# Fitting a nanobody to a DUF669 protein

How can a binder cover aromatic and aliphatic side chains while also satisfying the charges and backbone groups among them? Burying nonpolar surface is generally favorable, but polar groups that lose water need new partners. That is the problem at this site on the DUF669 domain-containing protein from Clostridium scindens.

Target: MGNIWEEFDDNIDTDALQKDVEESAKSGGKYKKPESGEYEVKIESMELVKSKAGNPTVKAVFEIVTGASKGKKIYYNQTVHTGYGIKLHNDMLKAMELDCIADIEDAGMKIFQTFAQYGQLMLDVAEEADEAKLTFMLNYTNGGDGFDEFEITEVIEN

Starting nanobody: QVQLQESGGGLVQAGGSLRLSCAVSGSSSELVEVDWYRQAPGKQRELVASLLDDKPFYYADSVKGRFTITRDNAKNTVYLQMNSLKPEDTAVYYCHAVLPGRGNPHLGNEYWGQGTQVTVSS

Folding the sequences together gives this model.
């Protein structure tokens, strides 16, 4: 029973948080995904939740903070029950240049260790970005009916 | 659409070896991850081994040093070499594969085989 995947059900109760995020988007008015482009965003939230299919998923909400799309949200979903999903999200985390991530790597540890640890790390990421007043340049690809793409290209201190 | 078919399971004595094969067919050239899972009776399915970008990414602690995952891209086949088998390795073993993609609830990017039984007798 030392399999790190088996610890997921002992994780944070995140189902209520997932529902609240989705309902907030609906109640905030009609949502239309932004067009593909580069946006300056802040992290409104980042959390590890259980998807409808039961898979561990990182959900993040980015808020656009400048330009014609200011105030609009970009919703990010990345399943992390596979090595590929973990790699994709970890690549995004590293691009954010956050101390909570760098400290893990400087200690010679992996960014993903357990689901419980990873879930807390998502909250720490959002907290650090907020406390340090960070914004990010996000290269967003609107995939339509396909897959969206997300790339952090710059970290901005405010 | 990708299809996965496992073979090589069976009955083996403790201390013995088996090699599982997972034949990959369909539009399989872009697989980014291949995995072996297992499920013993009454237990949850557990990840045994993973290749990510053709490199070993994960082995369960219970199989480290005994099991080896490999891929032969020319044959579109994934292998699990299982050495020094123990009765505790008895399970149905499933091949699993991941294609590129994220975040679309209506498009699957993961595929499973039907499973092959491995039974290790003492």
């Amino acid at each position: 029973m030392g399999n790190i995947w088996e610890e997921f059900d002992d994780n944070i109760d995140t189902d209520a948080l997932q529902k609240d995020v989705e309902e907030s988007a609906k109640s905030g008015g009609k949502y239309k995904k932004p067009e593909s482009g580069e946006y300056e965003v802040k992290i409104e939230s980042m959390e590890l939740v259980k998807s409808k299919a039961g898979n561990p998923t990182v959900k993040a909400v980015f808020e656009i903070v400048t330009g014609a799309s200011k105030g609009k949200k970009i919703y990010y979903n990345q399943t992390v029950h596979t090595g590929y999903g973990i790699k994709l999200h970890n690549d995004m985390l590293k691009a954010m240049e956050l101390d909570c991530i760098a400290d893990i790597e400087d200690a010679g540890m992996k960014i993903f260790q357990t689901f419980a640890q990873y879930g807390q790390l998502m909250l720490d990421v959002a907290e650090e970005a907020d406390e340090a007043k960070l914004t990010f340049m996000l290269n967003y690809t609107n995939g339509g009916d396909g897959f969206d793409e997300f790339e952090i290209t710059e970290v901005i201190e405010n | 659409q990708v299809q996965l078919q496992e073979s090589g399971g069976g009955l083996v004595q403790a201390g013995g070896s088996l090699r599982l094969s997972c034949a990959v067919s369909g539009s399989s050239s872009e697989l980014v991850e291949v995995d072996w899972y297992r499920q013993a009776p009454g237990k949850q399915r557990e990840l045994v081994a993973s290749l990510l970008d053709d490199k070993p990414f994960y082995y369960a602690d219970s199989v480290k040093g005994r099991f080896t995952i490999t891929r032969d891209n020319a044959k579109n086949t994934v292998y699990l070499q299982m050495n020094s088998l123990k009765p505790e390795d008895t399970a149905v073993y499933y091949c699993h594969a991941v294609l590129p993609g994220r975040g679309n609830p209506h498009l699957g990017n993961e595929y499973w085989g039907q499973g092959t039984q491995v039974t290790v007798s003492s």

Every structure and binding effect described here is computed rather than measured. Mutations are always in the nanobody, and each variant is compared with its parent, the best design so far.

## L52D and Y58F

Problem: What happens when CDR2 gains a charge through L52D and loses a hydroxyl through Y58F?

Solution: Predicted binding is greatly reduced, and the parent stays. Binder Leu52 rests against target Gly83, Tyr84 and Lys87, while binder Tyr58 hydrogen-bonds to target Asn3. The variant has no reliable pose. Burying aspartate may be costly, but neither mutation is isolated.

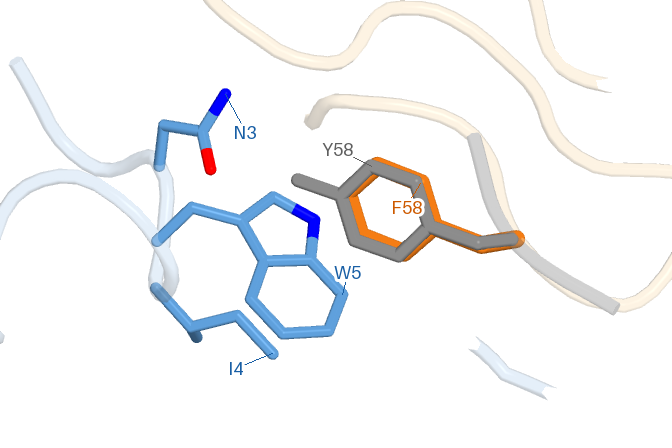
Y58F overlaid on the parent's pose near target Asn3, Ile4 and Trp5, with the old side chain gray, the new orange and target residues blue. In every panel, a dashed line is a polar contact in that particular model; the text goes by what most predictions agree on, which may be fewer bonds.

## L52A and P100E

Problem: How does L52A fare alongside P100E in CDR3?

Solution: The pair underperforms badly in silico and is dropped. Alanine shortens the side chain that meets the target helix, and glutamate replaces a proline that only grazes target Tyr84 and Phe147. With no dependable pose, lost packing and added charge both remain possible causes.

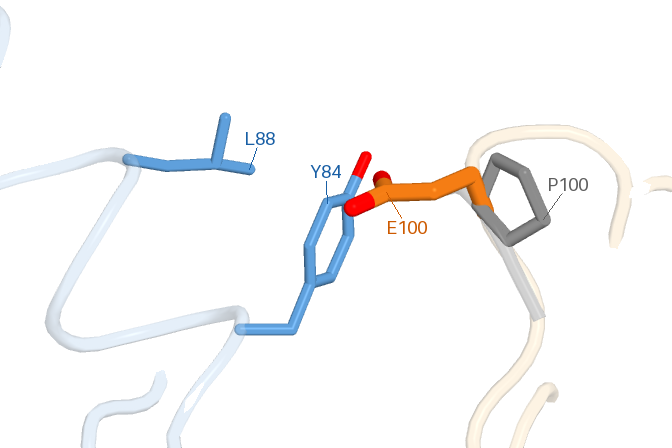
P100E overlaid on the parent's pose beside target Tyr84 and Leu88.

## L52P

Problem: What does L52P do alone?

Solution: It is computed to be strongly unfavorable and is discarded. The variant cannot be placed with confidence. Proline may forfeit leucine's contacts with target Gly83, Tyr84 and Lys87, or its ring may distort CDR2.

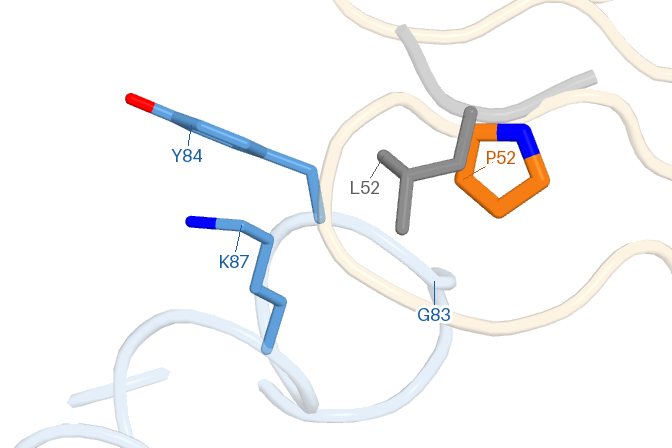
L52P on the parent's pose, with target Gly83, Tyr84 and Lys87.

## Y58A and V98W

Problem: What if Y58A removes an aromatic side chain from CDR2 while V98W adds one to CDR3?

Solution: This is expected to hurt greatly, so the parent remains. Alanine cannot reproduce tyrosine's hydrogen bond to target Asn3, and tryptophan may crowd the space valine fills against target Tyr84 and Thr82. No trustworthy pose emerges to test either idea.

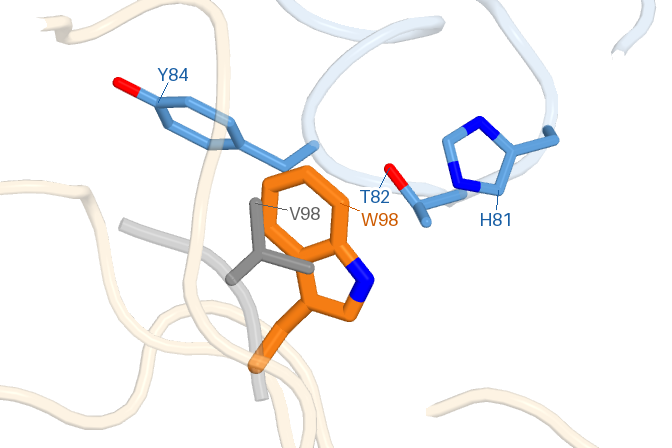
V98W with target His81, Thr82 and Tyr84.

## E33N and F57G

Problem: How does the nanobody respond to E33N in CDR1 with F57G in CDR2?

Solution: Predicted binding falls sharply, and neither is kept. Binder Glu33 lies against target Thr82 and Gly83 and hydrogen-bonds to the backbone of target Gly83 and Tyr84. Binder Phe57 covers that same glycine. Shortening both may uncover this patch, though the variant's pose is uncertain.

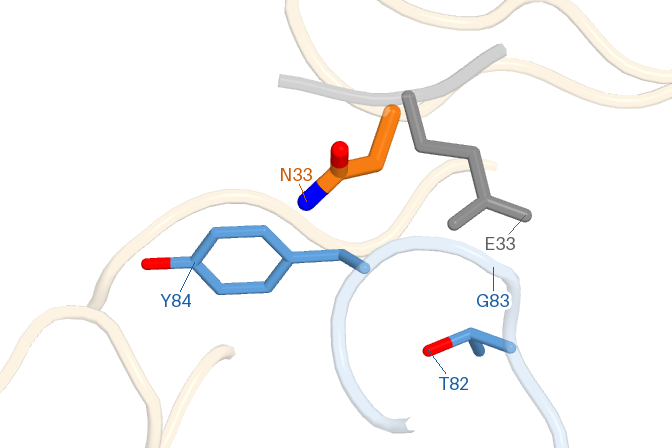
E33N overlaid on the parent's pose at target Thr82, Gly83 and Tyr84.

## G108I

Problem: What follows when G108I gives a CDR3 glycine a branched side chain?

Solution: The variant outperforms its parent in silico and replaces it. Glycine has no steady contact, whereas isoleucine meets target Tyr84. The pose also shifts: binder Pro100 settles against that tyrosine, the backbone of binder Pro105 hydrogen-bonds to it, and binder Asn104 reaches target Glu149. Enclosing the aromatic ring plausibly explains the gain.

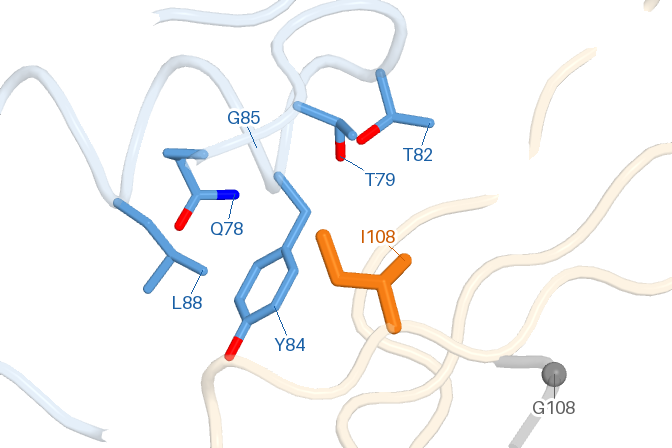
G108I, with the old binder overlaid on the new pose, near target Thr82, Tyr84, Gly85 and Leu88.

## P100V and L107R

Problem: Do P100V and L107R, both in CDR3, help or hurt?

Solution: They are expected to help, and both carry forward. Valine keeps proline's contact with target Tyr84, and arginine keeps leucine's with target Phe147. Elsewhere, binder Asp53 gains a salt bridge to target Lys87. Arginine's flat, charged end can suit an aromatic ring, but the credit belongs to the pair.

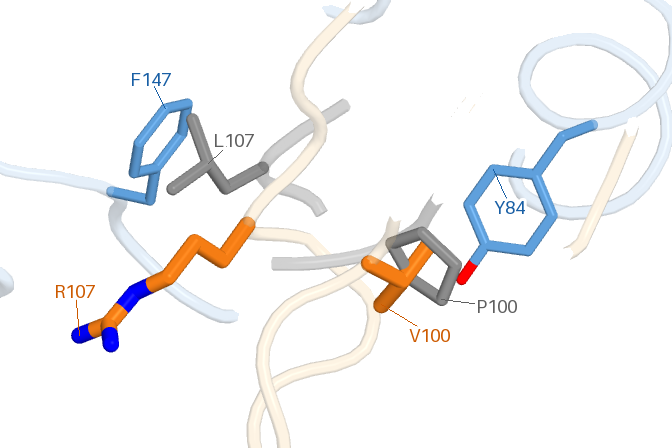
P100V and L107R with target Tyr84 and Phe147.

## E33N

Problem: How does E33N fare alone in this parent?

Solution: It is computed to be highly unfavorable, so glutamate stays. No convincing pose is found, even with binder Phe57 intact. Asparagine is shorter and neutral, and either difference could compromise the hydrogen bonds to the target backbone at Gly83 and Tyr84.

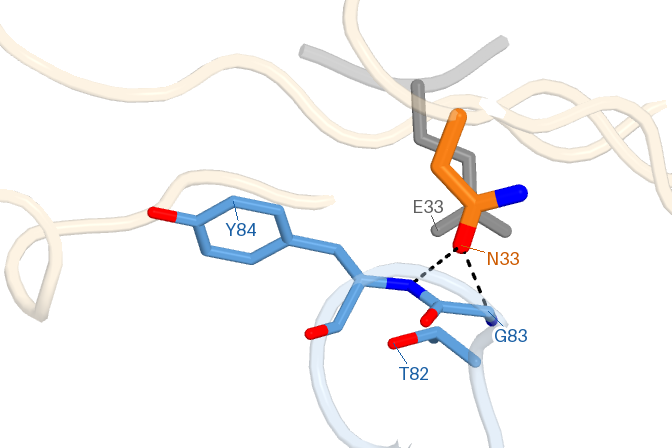
E33N with target Thr82, Gly83 and Tyr84.

## P105R and H106F

Problem: What comes of changing adjacent CDR3 residues with P105R and H106F?

Solution: Predicted binding is greatly improved, making this the parent. Binder Arg105 preserves the backbone hydrogen bond to target Tyr84, leans on target Leu88 and forms a salt bridge with target Asp91. Binder Phe106 retains histidine's contacts with target Leu88 and Glu149 and adds target Phe150. Charge pairing and broader nonpolar burial may both contribute.

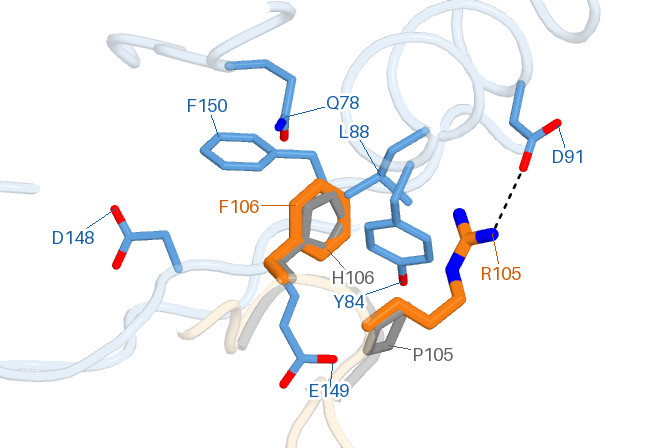
P105R and H106F among target Tyr84, Leu88, Asp91, Glu149 and Phe150.

## F106R

Problem: What does F106R, another positive charge in CDR3, do?

Solution: It underperforms by a wide margin in silico and is set aside. Arginine still touches target Phe150 and hydrogen-bonds to target Gln78 and the backbone of target Asn77 and Asp148. However, phenylalanine's packing against target Leu88 and Glu149 disappears, as do the salt bridges from binder Asp53 and Arg105 and the latter's contact with Leu88. The new hydrogen bonds apparently cannot compensate.

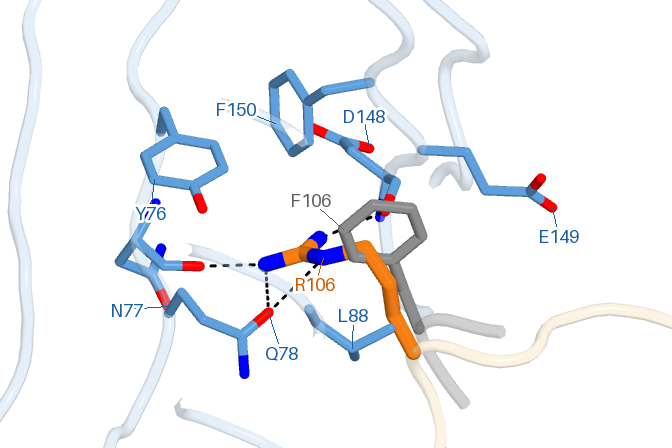
F106R with target Asn77, Gln78, Leu88, Asp148 and Phe150.

## E33Q

Problem: What if E33Q keeps glutamate's length in CDR1 but removes its charge?

Solution: Predicted binding drops steeply, and the parent stands. As with asparagine, the pose is unresolved. Target Gly83 and Tyr84 begin a helix, where free backbone NH groups welcome a negative charge. Since both amides fare poorly, the carboxylate itself probably matters.

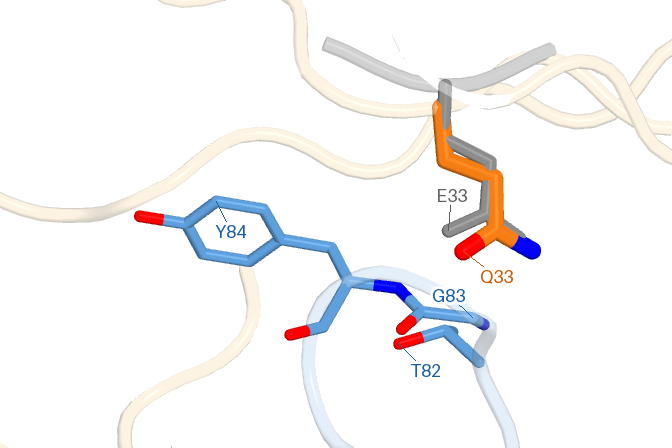
E33Q on the parent's pose beside target Thr82, Gly83 and Tyr84.

## R107K

Problem: Does exchanging one CDR3 cation for another, R107K, matter?

Solution: Predicted binding is essentially unchanged, and arginine is retained. Lysine lies against target Phe147 just as arginine does, suggesting that this contact does not require arginine's particular shape.

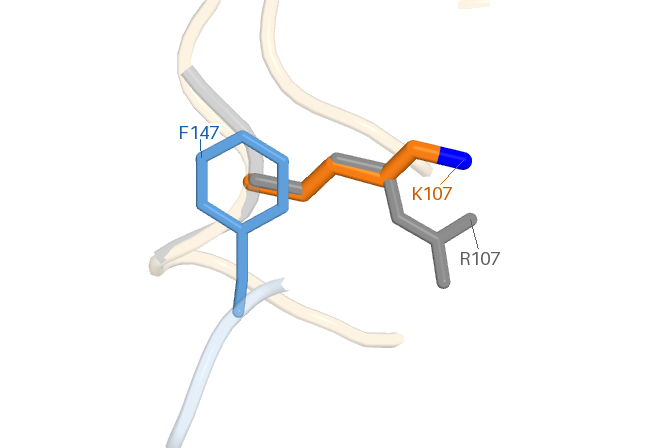
R107K beside target Phe147.

## F106S and I108R

Problem: What happens when F106S and I108R make CDR3 more polar?

Solution: The combination is expected to hurt severely and is not adopted. Serine removes the ring that meets target Leu88, Glu149 and Phe150, while arginine puts a charge where isoleucine covers target Tyr84. Either could undermine nonpolar packing, but there is no reliable pose to inspect.

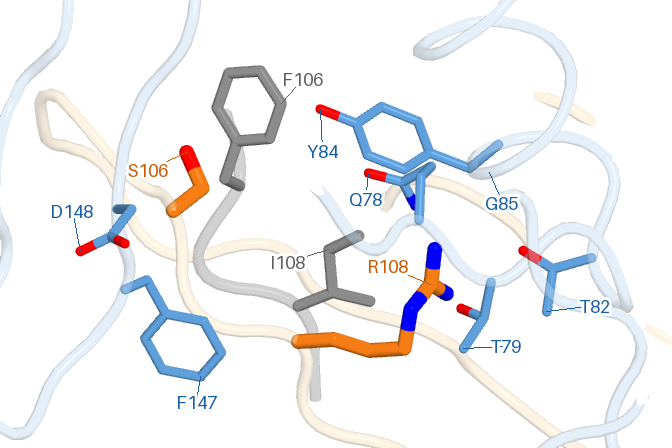
F106S and I108R overlaid on the parent's pose near target Gln78, Tyr84, Phe147 and Asp148.

## R105L

Problem: How does R105L, trading charge for hydrocarbon in CDR3, compare?

Solution: It is computed to be very unfavorable, so arginine stays. Leucine merely brushes target Gly143 and Gly146, abandoning target Tyr84, Leu88 and Asp91. Binder Phe106 gains a backbone hydrogen bond with target Phe147 but leaves Leu88, and binder Asn104 loses target Phe147 and Glu149. The loop appears to rearrange, spreading the cost beyond the salt bridge.

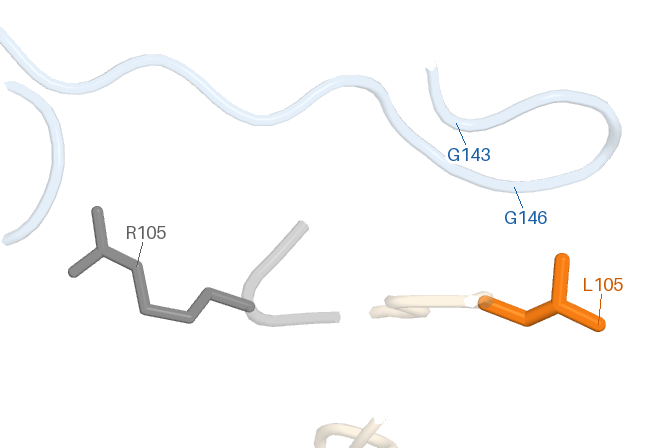
R105L, with the old binder overlaid on the new pose, near target Gly143 and Gly146.

## R105P and F106R

Problem: Does F106R behave differently when R105P restores the neighboring proline?

Solution: Predicted binding is again much reduced, and the parent is kept. Proline maintains the backbone hydrogen bond to target Tyr84 but lacks arginine's contacts with target Leu88 and Asp91. Binder Arg106 again exchanges packing for hydrogen bonds. Neither position now covers Leu88, a plausible part of the loss.

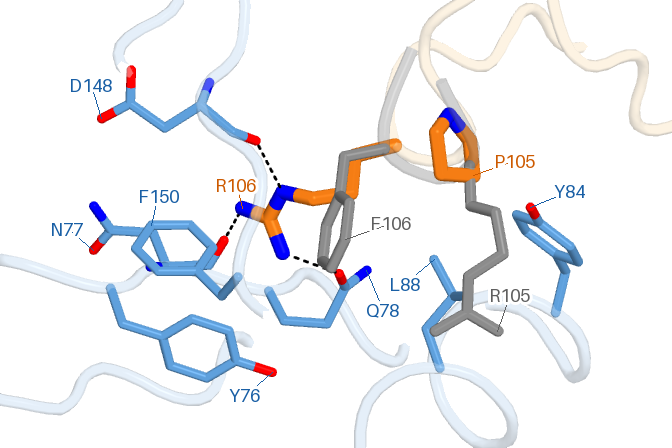
R105P and F106R with target Asn77, Gln78, Tyr84, Leu88, Asp148 and Phe150.

## L52V and F106T

Problem: What about smaller, branched side chains in CDR2 and CDR3, with L52V and F106T?

Solution: The variant underperforms heavily in silico and is dropped. Valine keeps leucine's target partners, but threonine replaces phenylalanine's packing with a hydrogen bond to the backbone of target Asp148. Binder Arg105 also loses target Leu88 and Asp91, despite gains elsewhere at target Asn3, Trp5 and Lys87. The contacts point toward F106T, although it is not isolated.

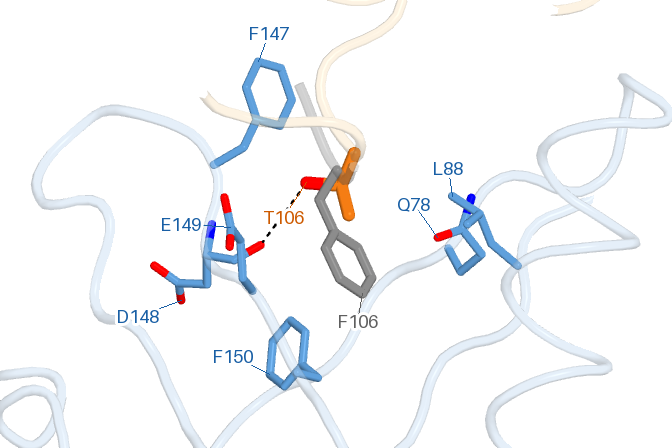
F106T with target Leu88, Asp148, Glu149 and Phe150.

## What this target wants

The best design carries P100V, P105R, H106F, L107R and G108I, and its predicted binding is far better than the starting nanobody's.

Final nanobody: QVQLQESGGGLVQAGGSLRLSCAVSGSSSELVEVDWYRQAPGKQRELVASLLDDKPFYYADSVKGRFTITRDNAKNTVYLQMNSLKPEDTAVYYCHAVLVGRGNRFRINEYWGQGTQVTVSS

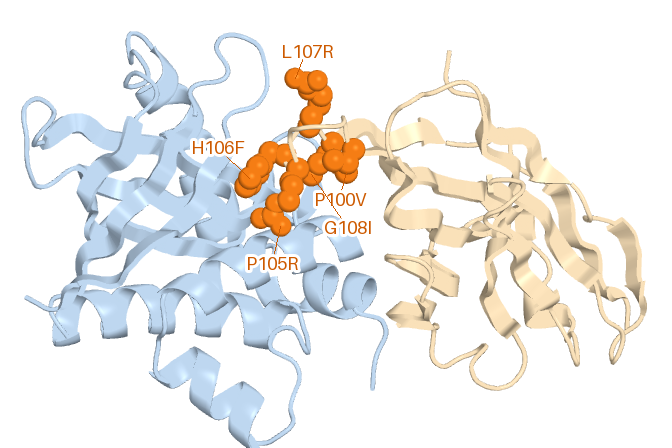
The final complex, with the target pale blue, the binder pale orange and side chains that differ from the start as orange spheres.

The predictions favor a binder that grips the start of the target helix. This means a carboxylate at binder position 33 for the backbone of target Gly83 and Tyr84, and aliphatic side chains around that tyrosine at binder positions 32, 52, 100 and 108.

Farther along, they favor binder Arg105 reaching across target Leu88 to Asp91, binder Phe106 spanning target Leu88, Glu149 and Phe150, and binder Asp53 paired with target Lys87. Binder position 107 accepts arginine or lysine against target Phe147.

They argue against neutral amides at binder position 33, proline at 52, leucine at 105 and arginine at 106. Small polar residues at 106 also look unfavorable, though they appear only in paired mutations. On this surface, the predictions favor preserving aromatic packing and salt bridges over trading them for extra hydrogen bonds.